The target was Cx9C motif-containing protein 4, a mitochondrial protein from the leotiomyceta fungi; the sequence used may represent a single domain. Its binding site combined helical surfaces, bearing both hydrophobic and charged side chains, with an adjoining loop.

Target sequence: MVSRANTSAWNAADSPQGVKDDLKTDPPCHSRACAIQDCLQKSNYSEDKCRSQVDALYECCNEFYKQNGDSASTVSCPKVSLLRLKMKQRAQGL

Starting nanobody (VHH): QVQLVESGGGMVQPGGSLRLSCAASGFTFINSDMSWVRRAPGKGPEWVSTILRGTSDASYADSVKGRFTISRDNAKNTLYLQMNSLKPEDTALYYCARVLYPAGDGGYDHWGQGTQVTVSS

Folding the sequences together gives this model.
């Protein structure tokens, strides 16, 4: 159930194929949520060491809402308004 | 030890107002995103609002936008929820939660015991 996340640095042009596969899971984006938990367990719950995994989840969640509309939901993703607010904060380095 | 203690719930008529408080201790409050989550009778948890660390930017569930306001007082380690124009549908046990990472039904690592809000005519 848990899949390995690619730990490479994320760019605006990250591969749509990886995101497309993770949108097909039940629930959508589940594998990326699992990757955060794996990272937290390995890093003694140091969130700073898991920022790339969190950003990978938010990339999947952003694509989920683009494809399904702002009123859609998955247990793996925050509501769209919270997602957008948190992604803005993280882009500023916070 | 992390503790979150909610208070301020009660019974009100539709259209009334309540202000919930959450006293936080055992962690560096200013460094955490914080949420209100509610559980209505017979239903699972429903996200209400989140306030971010740092900027204190906030977001709200569609069902409470314009009626509820989340705020924090970092000097007092206290989270608040001002609830106006209350409806019977707002009846629930309201929890204060510490956020590790915003996610759907996950991403919280601590919850308080909750404070009951009952809205009935």
């Amino acid at each position: 159930m848990v899949s390995r996340a690619n730990t490479s640095a994320w760019n605006a042009a990250d591969s749509p194929q990886g995101v497309k596969d993770d949108l097909k899971t039940d629930p959508p984006c589940h594998s990326r949520a699992c990757a955060i938990q794996d990272c937290l367990q390995k890093s003694n719950y140091s969130e700073d060491k898991c920022r790339s995994q969190v950003d990978a989840l938010y990339e999947c969640c952003n694509e989920f809402y683009k494809q399904n509309g702002d009123s859609a939901s998955t247990v793996s993703c925050p509501k769209v308004s919270l997602l957008r607010l948190k992604m803005k904060q993280r882009a500023q380095g916070l | 030890q992390v503790q979150l203690v909610e208070s301020g719930g009660g019974m009100v008529q539709p259209g009334g107002s309540l202000r919930l408080s959450c006293a936080a201790s055992g962690f560096t409050f200013i460094n955490s995103d914080m949420s209100w989550v509610r559980r209505a009778p017979g239903k699972g948890p429903e996200w209400v609002s989140t306030i971010l660390r740092g900027t204190s930017d906030a977001s709200y569930a569609d069902s409470v936008k314009g009626r509820f306001t989340i705020s924090r007082d970092n000097a007092k380690n206290t989270l608040y929820l001002q609830m106006n124009s209350l409806k019977p549908e707002d009846t629930a046990l309201y929890y204060c939660a510490r956020v590790l990472y915003p996610a759907g039904d996950g991403g919280y690592d601590h919850w308080g015991q909750g404070t009951q809000v009952t809205v009935s005519s």

All structures and binding effects were predicted computationally, and none was measured experimentally. Residues were numbered sequentially along each chain, without an antibody scheme. Every change was made to the binder, starting from the incumbent, the best design up to that point.

## Design 1: p.Ala103Thr

The change p.Ala103Thr enlarged a CDR3 alanine that only grazed target Ser76, Cys77 and Pro78. Predicted affinity was essentially unchanged, and the starting design remained the incumbent. Thr103 rested against target Ser76, suggesting that there was room for a larger residue but little to gain from this contact.

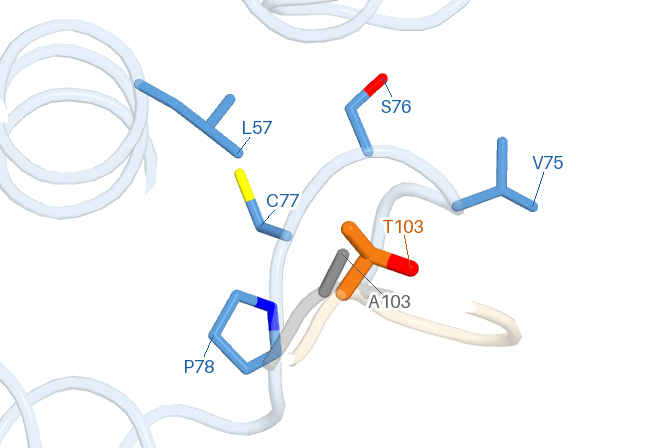
The p.Ala103Thr site, with the old side chain in gray, the new in orange, and target Leu57 and Val75 to Pro78 in blue. Each close-up shows one of several predicted models, with close polar atoms joined by dashes; a bond that most other predictions lack is treated as absent in the text.

## Design 2: p.Asp33Tyr, p.Thr55Val, p.Gly104Val

This design combined p.Asp33Tyr in CDR1, p.Thr55Val in CDR2 and p.Gly104Val in CDR3. Asp33 had formed a salt bridge with target Lys86, Thr55 had brushed target Gln89 and Leu94, and Gly104 had made backbone-to-backbone hydrogen bonds with target Val75 and Cys77. The result was a large predicted loss. The binder could not be placed reliably; removal of the salt bridge may have contributed, but the changes were not separated.

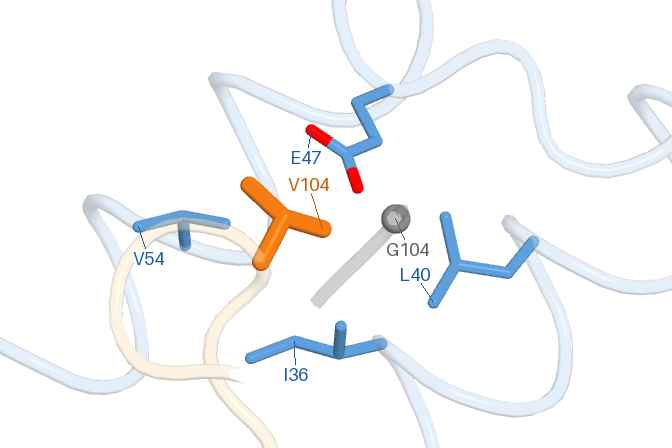
The p.Gly104Val site with target Ile36, Leu40, Glu47 and Val54, the incumbent superposed on the new pose.

## Design 3: p.Leu52Thr

In CDR2, p.Leu52Thr replaced a leucine lying against target Leu85, Lys86 and Gln89. The design was a poorer predicted binder and was set aside. Thr52 still touched target Leu85 and Gln89 and hydrogen-bonded to the latter, but no longer reached Lys86. Binder Pro102 also lost its backbone hydrogen bond to target Tyr58. The new polar bond probably did not compensate for reduced hydrophobic coverage of the helix.

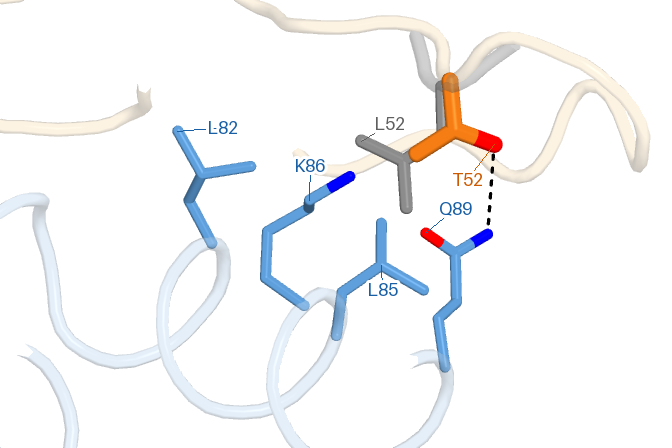
The change p.Leu52Thr beside target Leu82, Leu85, Lys86 and Gln89.

## Design 4: p.Ala103Pro

With p.Ala103Pro, proline replaced the alanine in light contact with target Ser76, Cys77 and Pro78. Predicted affinity decreased sharply. No dependable binding pose emerged, possibly because proline, which restricts the backbone and lacks an amide hydrogen, distorted CDR3.

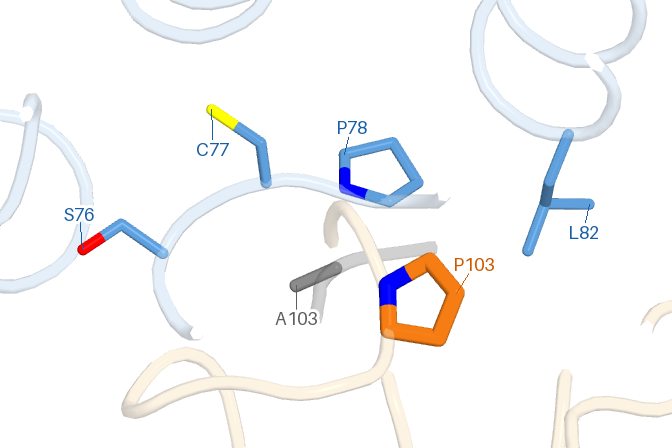
The change p.Ala103Pro with target Ser76, Cys77, Pro78 and Leu82.

## Design 5: p.Gly104Ser

The change p.Gly104Ser added a side chain to the glycine whose backbone paired with target Val75 and Cys77. It performed about as well as the incumbent in silico and was not retained. Ser104 hydrogen-bonded to the target backbone at Thr74, Val75 and Cys77 and leaned on Val75, keeping backbone pairing only with Cys77. Binder Pro102 exchanged its hydrogen bond to target Tyr58 for packing contact. These differences apparently balanced out.

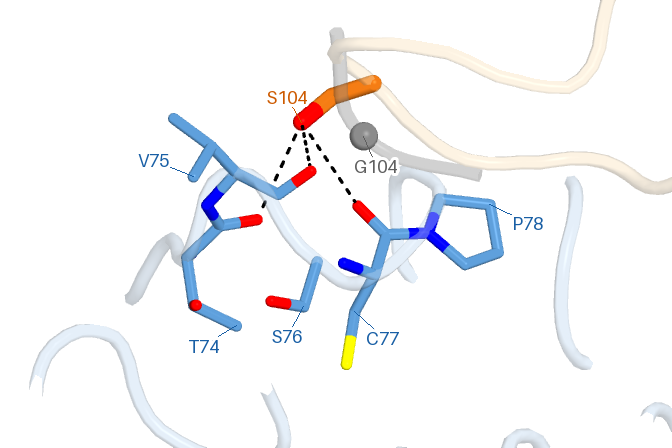
The change p.Gly104Ser alongside target Thr74 to Pro78.

## Design 6: p.Asp33Asn

The aspartate paired with target Lys86 became a neutral amide through p.Asp33Asn. This design underperformed badly in silico, and its placement on the target was uncertain. Because asparagine is nearly the same size as aspartate, the missing negative charge was the likely cause.

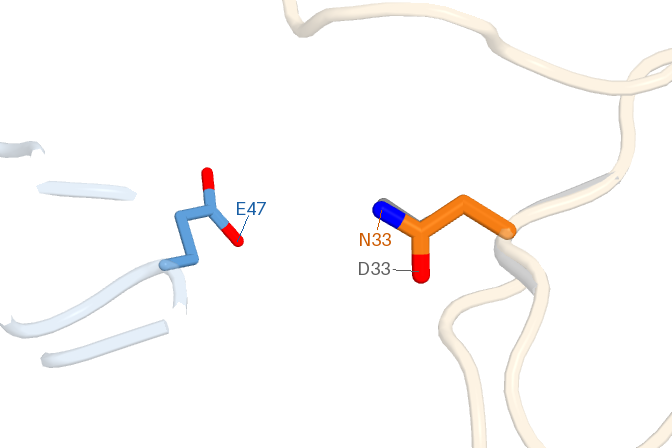
The p.Asp33Asn site with target Glu47, the incumbent superposed on the new pose.

## Design 7: p.Asp105Asn

In CDR3, p.Asp105Asn neutralized an aspartate that touched target Val75 and shared a backbone hydrogen bond with it. There was no appreciable predicted gain or loss, so the incumbent stood. Asn105 kept the bond but lost the packing, implying that neither that packing nor the charge mattered much.

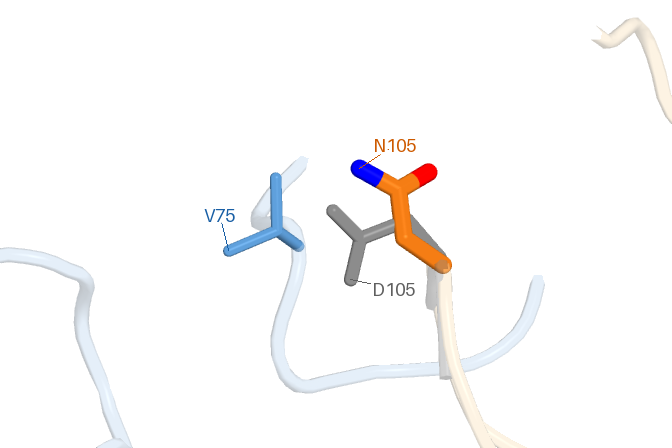
The change p.Asp105Asn next to target Val75.

## Design 8: p.Pro102Phe

The change p.Pro102Phe replaced a CDR3 proline that contacted target Pro78, Leu82 and Lys86 and hydrogen-bonded through its backbone to target Tyr58. Predicted affinity increased, and this design became the incumbent. Phe102 preserved those interactions and also packed against Tyr58. Its aromatic ring probably filled this largely hydrophobic patch more completely.

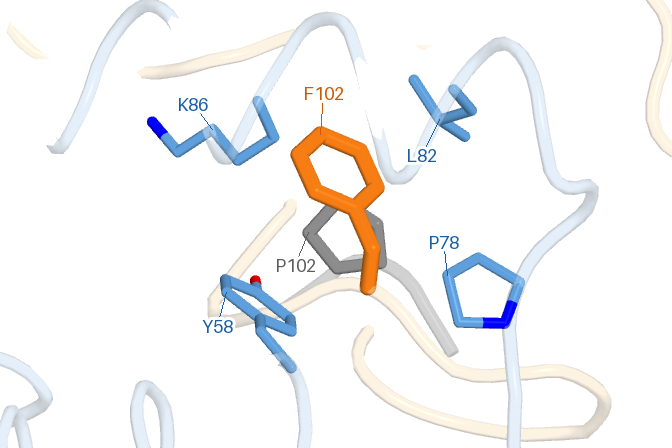
The change p.Pro102Phe among target Tyr58, Pro78, Leu82 and Lys86.

## Design 9: p.Asp33Gln

With Phe102 in place, p.Asp33Gln substituted a longer, neutral residue for the salt-bridge partner of target Lys86. A large predicted loss followed, and the complex could not be modelled with confidence. As with asparagine, an amide seemed unable to stand in for the carboxylate.

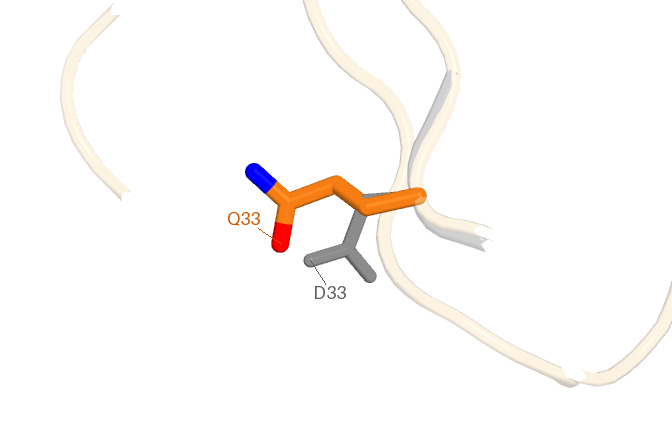
The p.Asp33Gln site, the incumbent superposed on the new pose, with no target residue near enough to draw.

## Design 10: p.Gly104Asp

The change p.Gly104Asp introduced an acid where glycine bonded to the backbone of target Val75 and Cys77. Predicted affinity stayed about level, and glycine was kept. Asp104 maintained the pairing and added packing against Val75, while binder Arg53 came near the similarly charged target Arg90. The position appeared to tolerate an acid without net benefit.

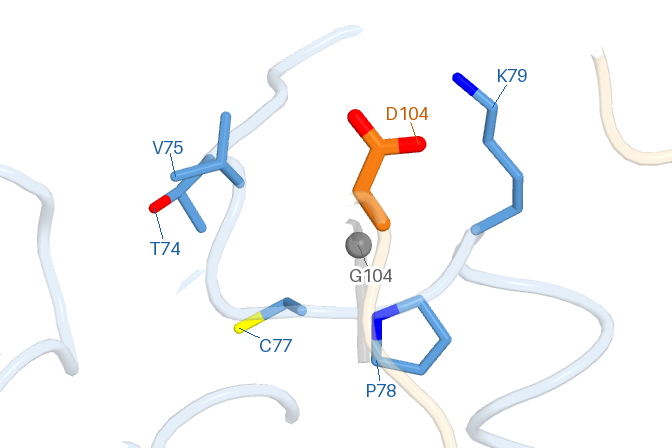
The change p.Gly104Asp with target Thr74, Val75, Cys77, Pro78 and Lys79.

## Design 11: p.Tyr101Ile

In the incumbent, CDR3 Tyr101 lay against target Ile36, Val54 and Leu57 and hydrogen-bonded to target Gln37. The change p.Tyr101Ile produced a much poorer predicted binder. Ile101 contacted target Ile36, Leu40, Glu47 and Val54, but lost Leu57 and the bond to Gln37. A backbone bond from binder Gly104 also moved from target Val75 to Ser76. Hydrophobicity alone seemed insufficient without tyrosine's ring, reach and hydroxyl.

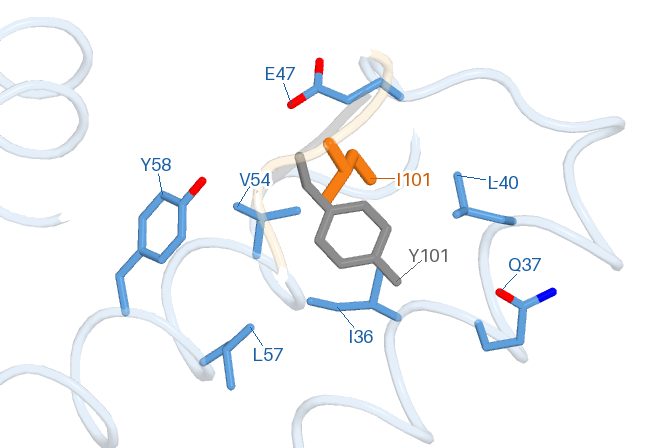
The change p.Tyr101Ile with target Ile36, Gln37, Leu40, Glu47, Val54, Leu57 and Tyr58.

## Design 12: p.Tyr101Leu

Next, p.Tyr101Leu replaced the same tyrosine, the partner of target Ile36, Gln37, Val54 and Leu57. Predicted affinity decreased steeply, and no reliable pose was obtained. Leucine, like isoleucine, offers neither a flat ring nor a hydrogen-bonding tip, which may explain their shared outcome.

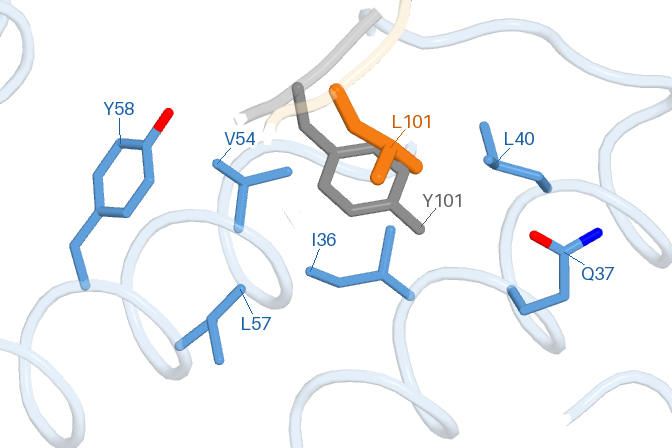
The change p.Tyr101Leu with target Ile36, Gln37, Leu40, Val54, Leu57 and Tyr58.

## Design 13: p.Gly54Arg, p.Ala103Thr, p.Gly104Glu

This design joined p.Gly54Arg in CDR2 with p.Ala103Thr and p.Gly104Glu in CDR3. Gly54 had made no consistent target contact, Ala103 had skimmed target Leu57 and Ser76 to Pro78, and Gly104 had paired with target Val75 and Cys77. The combination far outperformed the incumbent in silico, and all three changes were carried forward.

Arg54 reached target Leu94, Thr103 met target Ser76, and Glu104 packed against target Val75 while keeping its backbone bonds. Binder Thr55 gained a hydrogen bond to target Gln89. However, binder Arg53 approached target Arg90, Tyr101 lost contact with target Leu57, and Asp105 lost its backbone bond to target Val75. Added packing from both loops may have helped, but no single change could be credited; p.Ala103Thr alone had been neutral in the starting design.

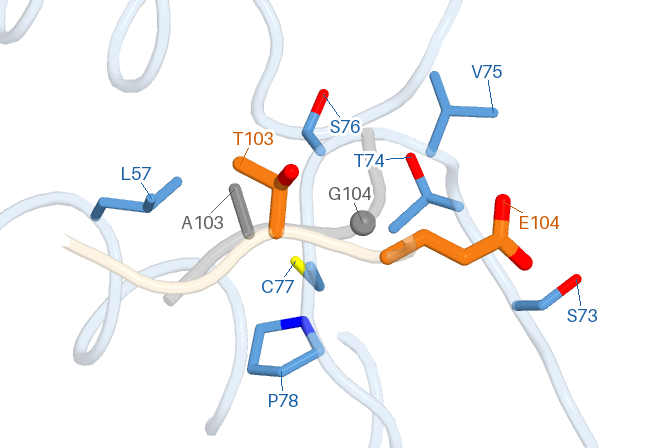
The changes p.Gly104Glu and p.Ala103Thr with target Leu57 and Ser73 to Pro78.

## Design 14: p.Thr55Ser

The change p.Thr55Ser removed a methyl group from the CDR2 threonine now hydrogen-bonded to target Gln89. It gave a predicted gain and a new incumbent. Ser55 made only glancing contact with Gln89, but binder Arg53 formed a salt bridge with target Glu47 and moved away from target Arg90. Binder Lys65 drew near the like charge of target Lys79. The benefit was possibly indirect, arising from a better electrostatic setting for Arg53.

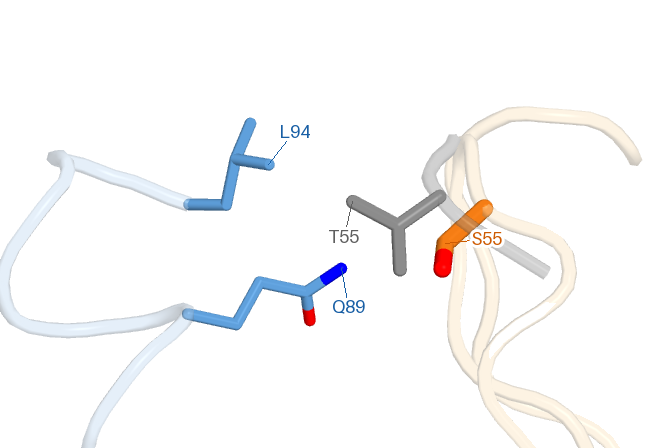
The change p.Thr55Ser with target Gln89 and Leu94.

## Design 15: p.Phe102Val, p.Thr103Phe, p.Glu104His

CDR3 received p.Phe102Val, p.Thr103Phe and p.Glu104His together. Phe102 had engaged target Tyr58, Pro78, Leu82 and Lys86, Thr103 had touched target Ser76, and Glu104 had paired with target Val75 and Cys77. The design was a far poorer predicted binder.

Val102 kept its backbone bond to target Tyr58 but lost the packing against it. Phe103 contacted target Ala33, Leu57 and Ser76, and His104 touched target Val75 and Cys77 without backbone pairing. Binder Arg53 and Tyr101 lost their polar links to target Glu47 and Gln37, respectively. Redistributing bulk along CDR3 may have unseated the loop, although individual effects were unresolved.

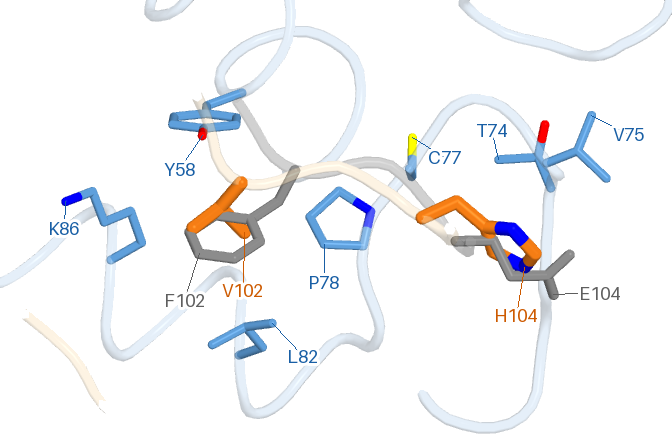
The changes p.Phe102Val and p.Glu104His with target residues including Tyr58, Val75, Cys77, Pro78 and Leu82.

## Design 16: p.Ser59Ile

In CDR2, p.Ser59Ile replaced a serine that hydrogen-bonded to target Ser81 and touched target Leu82. The design underperformed in silico. Ile59 contacted both residues but could not make the hydrogen bond. In the binder framework, Trp47 lost contact with target Leu82, while Tyr60 lost a backbone hydrogen bond and Asp62 a salt bridge, both to target Lys79. Binder Glu104 gained contact with target Thr74, and Arg53 again neared target Arg90. The bulkier side chain probably displaced the neighboring framework from the target.

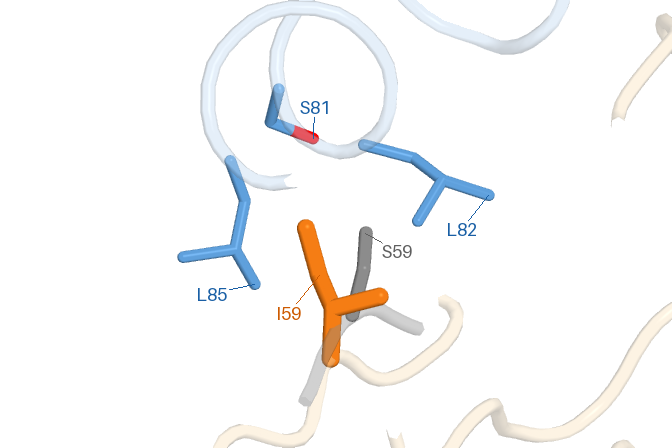
The change p.Ser59Ile beside target Ser81, Leu82 and Leu85.

## Design 17: p.Leu52Ser

The change p.Leu52Ser shortened the side chain covering target Leu85, Lys86 and Gln89. The predicted loss was large, and the binding geometry was left uncertain. Together with the milder loss for threonine in an earlier background, this suggested a need for nonpolar bulk here.

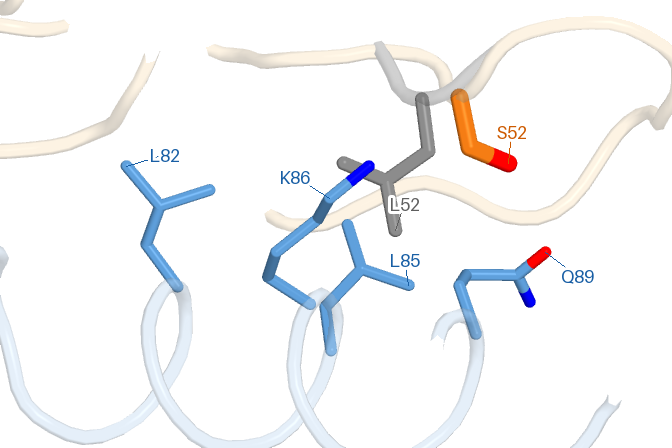
The change p.Leu52Ser with target Leu82, Leu85, Lys86 and Gln89.

## Design 18: p.Thr50Val, p.Leu52Glu, p.Glu104Met

This design combined p.Thr50Val and p.Leu52Glu in CDR2 with p.Glu104Met in CDR3. Thr50 had contacted target Leu82, Leu52 had covered target Leu85, Lys86 and Gln89, and Glu104 had paired with target Val75 and Cys77. Predicted affinity decreased greatly, and the incumbent was kept. No trustworthy pose was available to interpret. Losing Leu52 was a plausible contributor, given the single changes there, but the other changes could not be excluded.

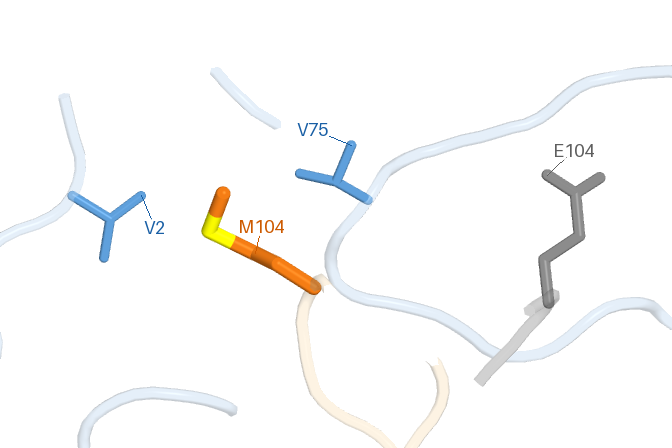
The p.Glu104Met site with target Val2 and Val75, the incumbent superposed on the new pose.

## Best design and target preferences

Design 14 was the best overall and a far better predicted binder than the starting nanobody, with a confidently modelled interface. It carried p.Gly54Arg, p.Thr55Ser, p.Pro102Phe, p.Ala103Thr and p.Gly104Glu.

Final sequence: QVQLVESGGGMVQPGGSLRLSCAASGFTFINSDMSWVRRAPGKGPEWVSTILRRSSDASYADSVKGRFTISRDNAKNTLYLQMNSLKPEDTALYYCARVLYFTEDGGYDHWGQGTQVTVSS

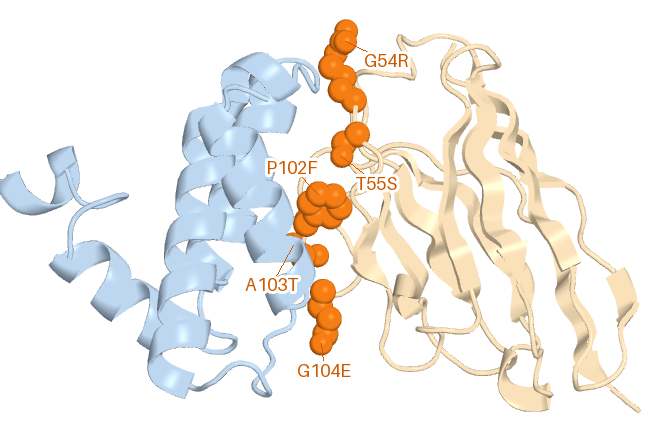
The whole final complex, with the target in pale blue, the binder in pale orange and side chains differing from the start as orange spheres.

Along the target helix spanning Ser81 to Gln89, the predictions favored a negatively charged aspartate at binder position 33, opposite target Lys86, and a hydrophobic leucine at 52. They also favored a small hydrogen-bonding serine at 59, beside the framework contacts with target Lys79 and Leu82, and serine over threonine at 55. In CDR3, they favored aromatic residues: Tyr101 against target Ile36, Gln37, Leu40 and Val54, and Phe102 against target Tyr58, Pro78, Leu82 and Lys86. Binder position 104 accepted glycine, serine or an acid while bonding to the backbone of the target loop. Arg54, Thr103 and Glu104 were shown to give a predicted gain only as a set.

The predictions argued against neutralizing binder position 33, placing small polar residues at 52, or putting a bulky branched residue at 59. They likewise disfavored aliphatic replacements for Tyr101 and proline at 103.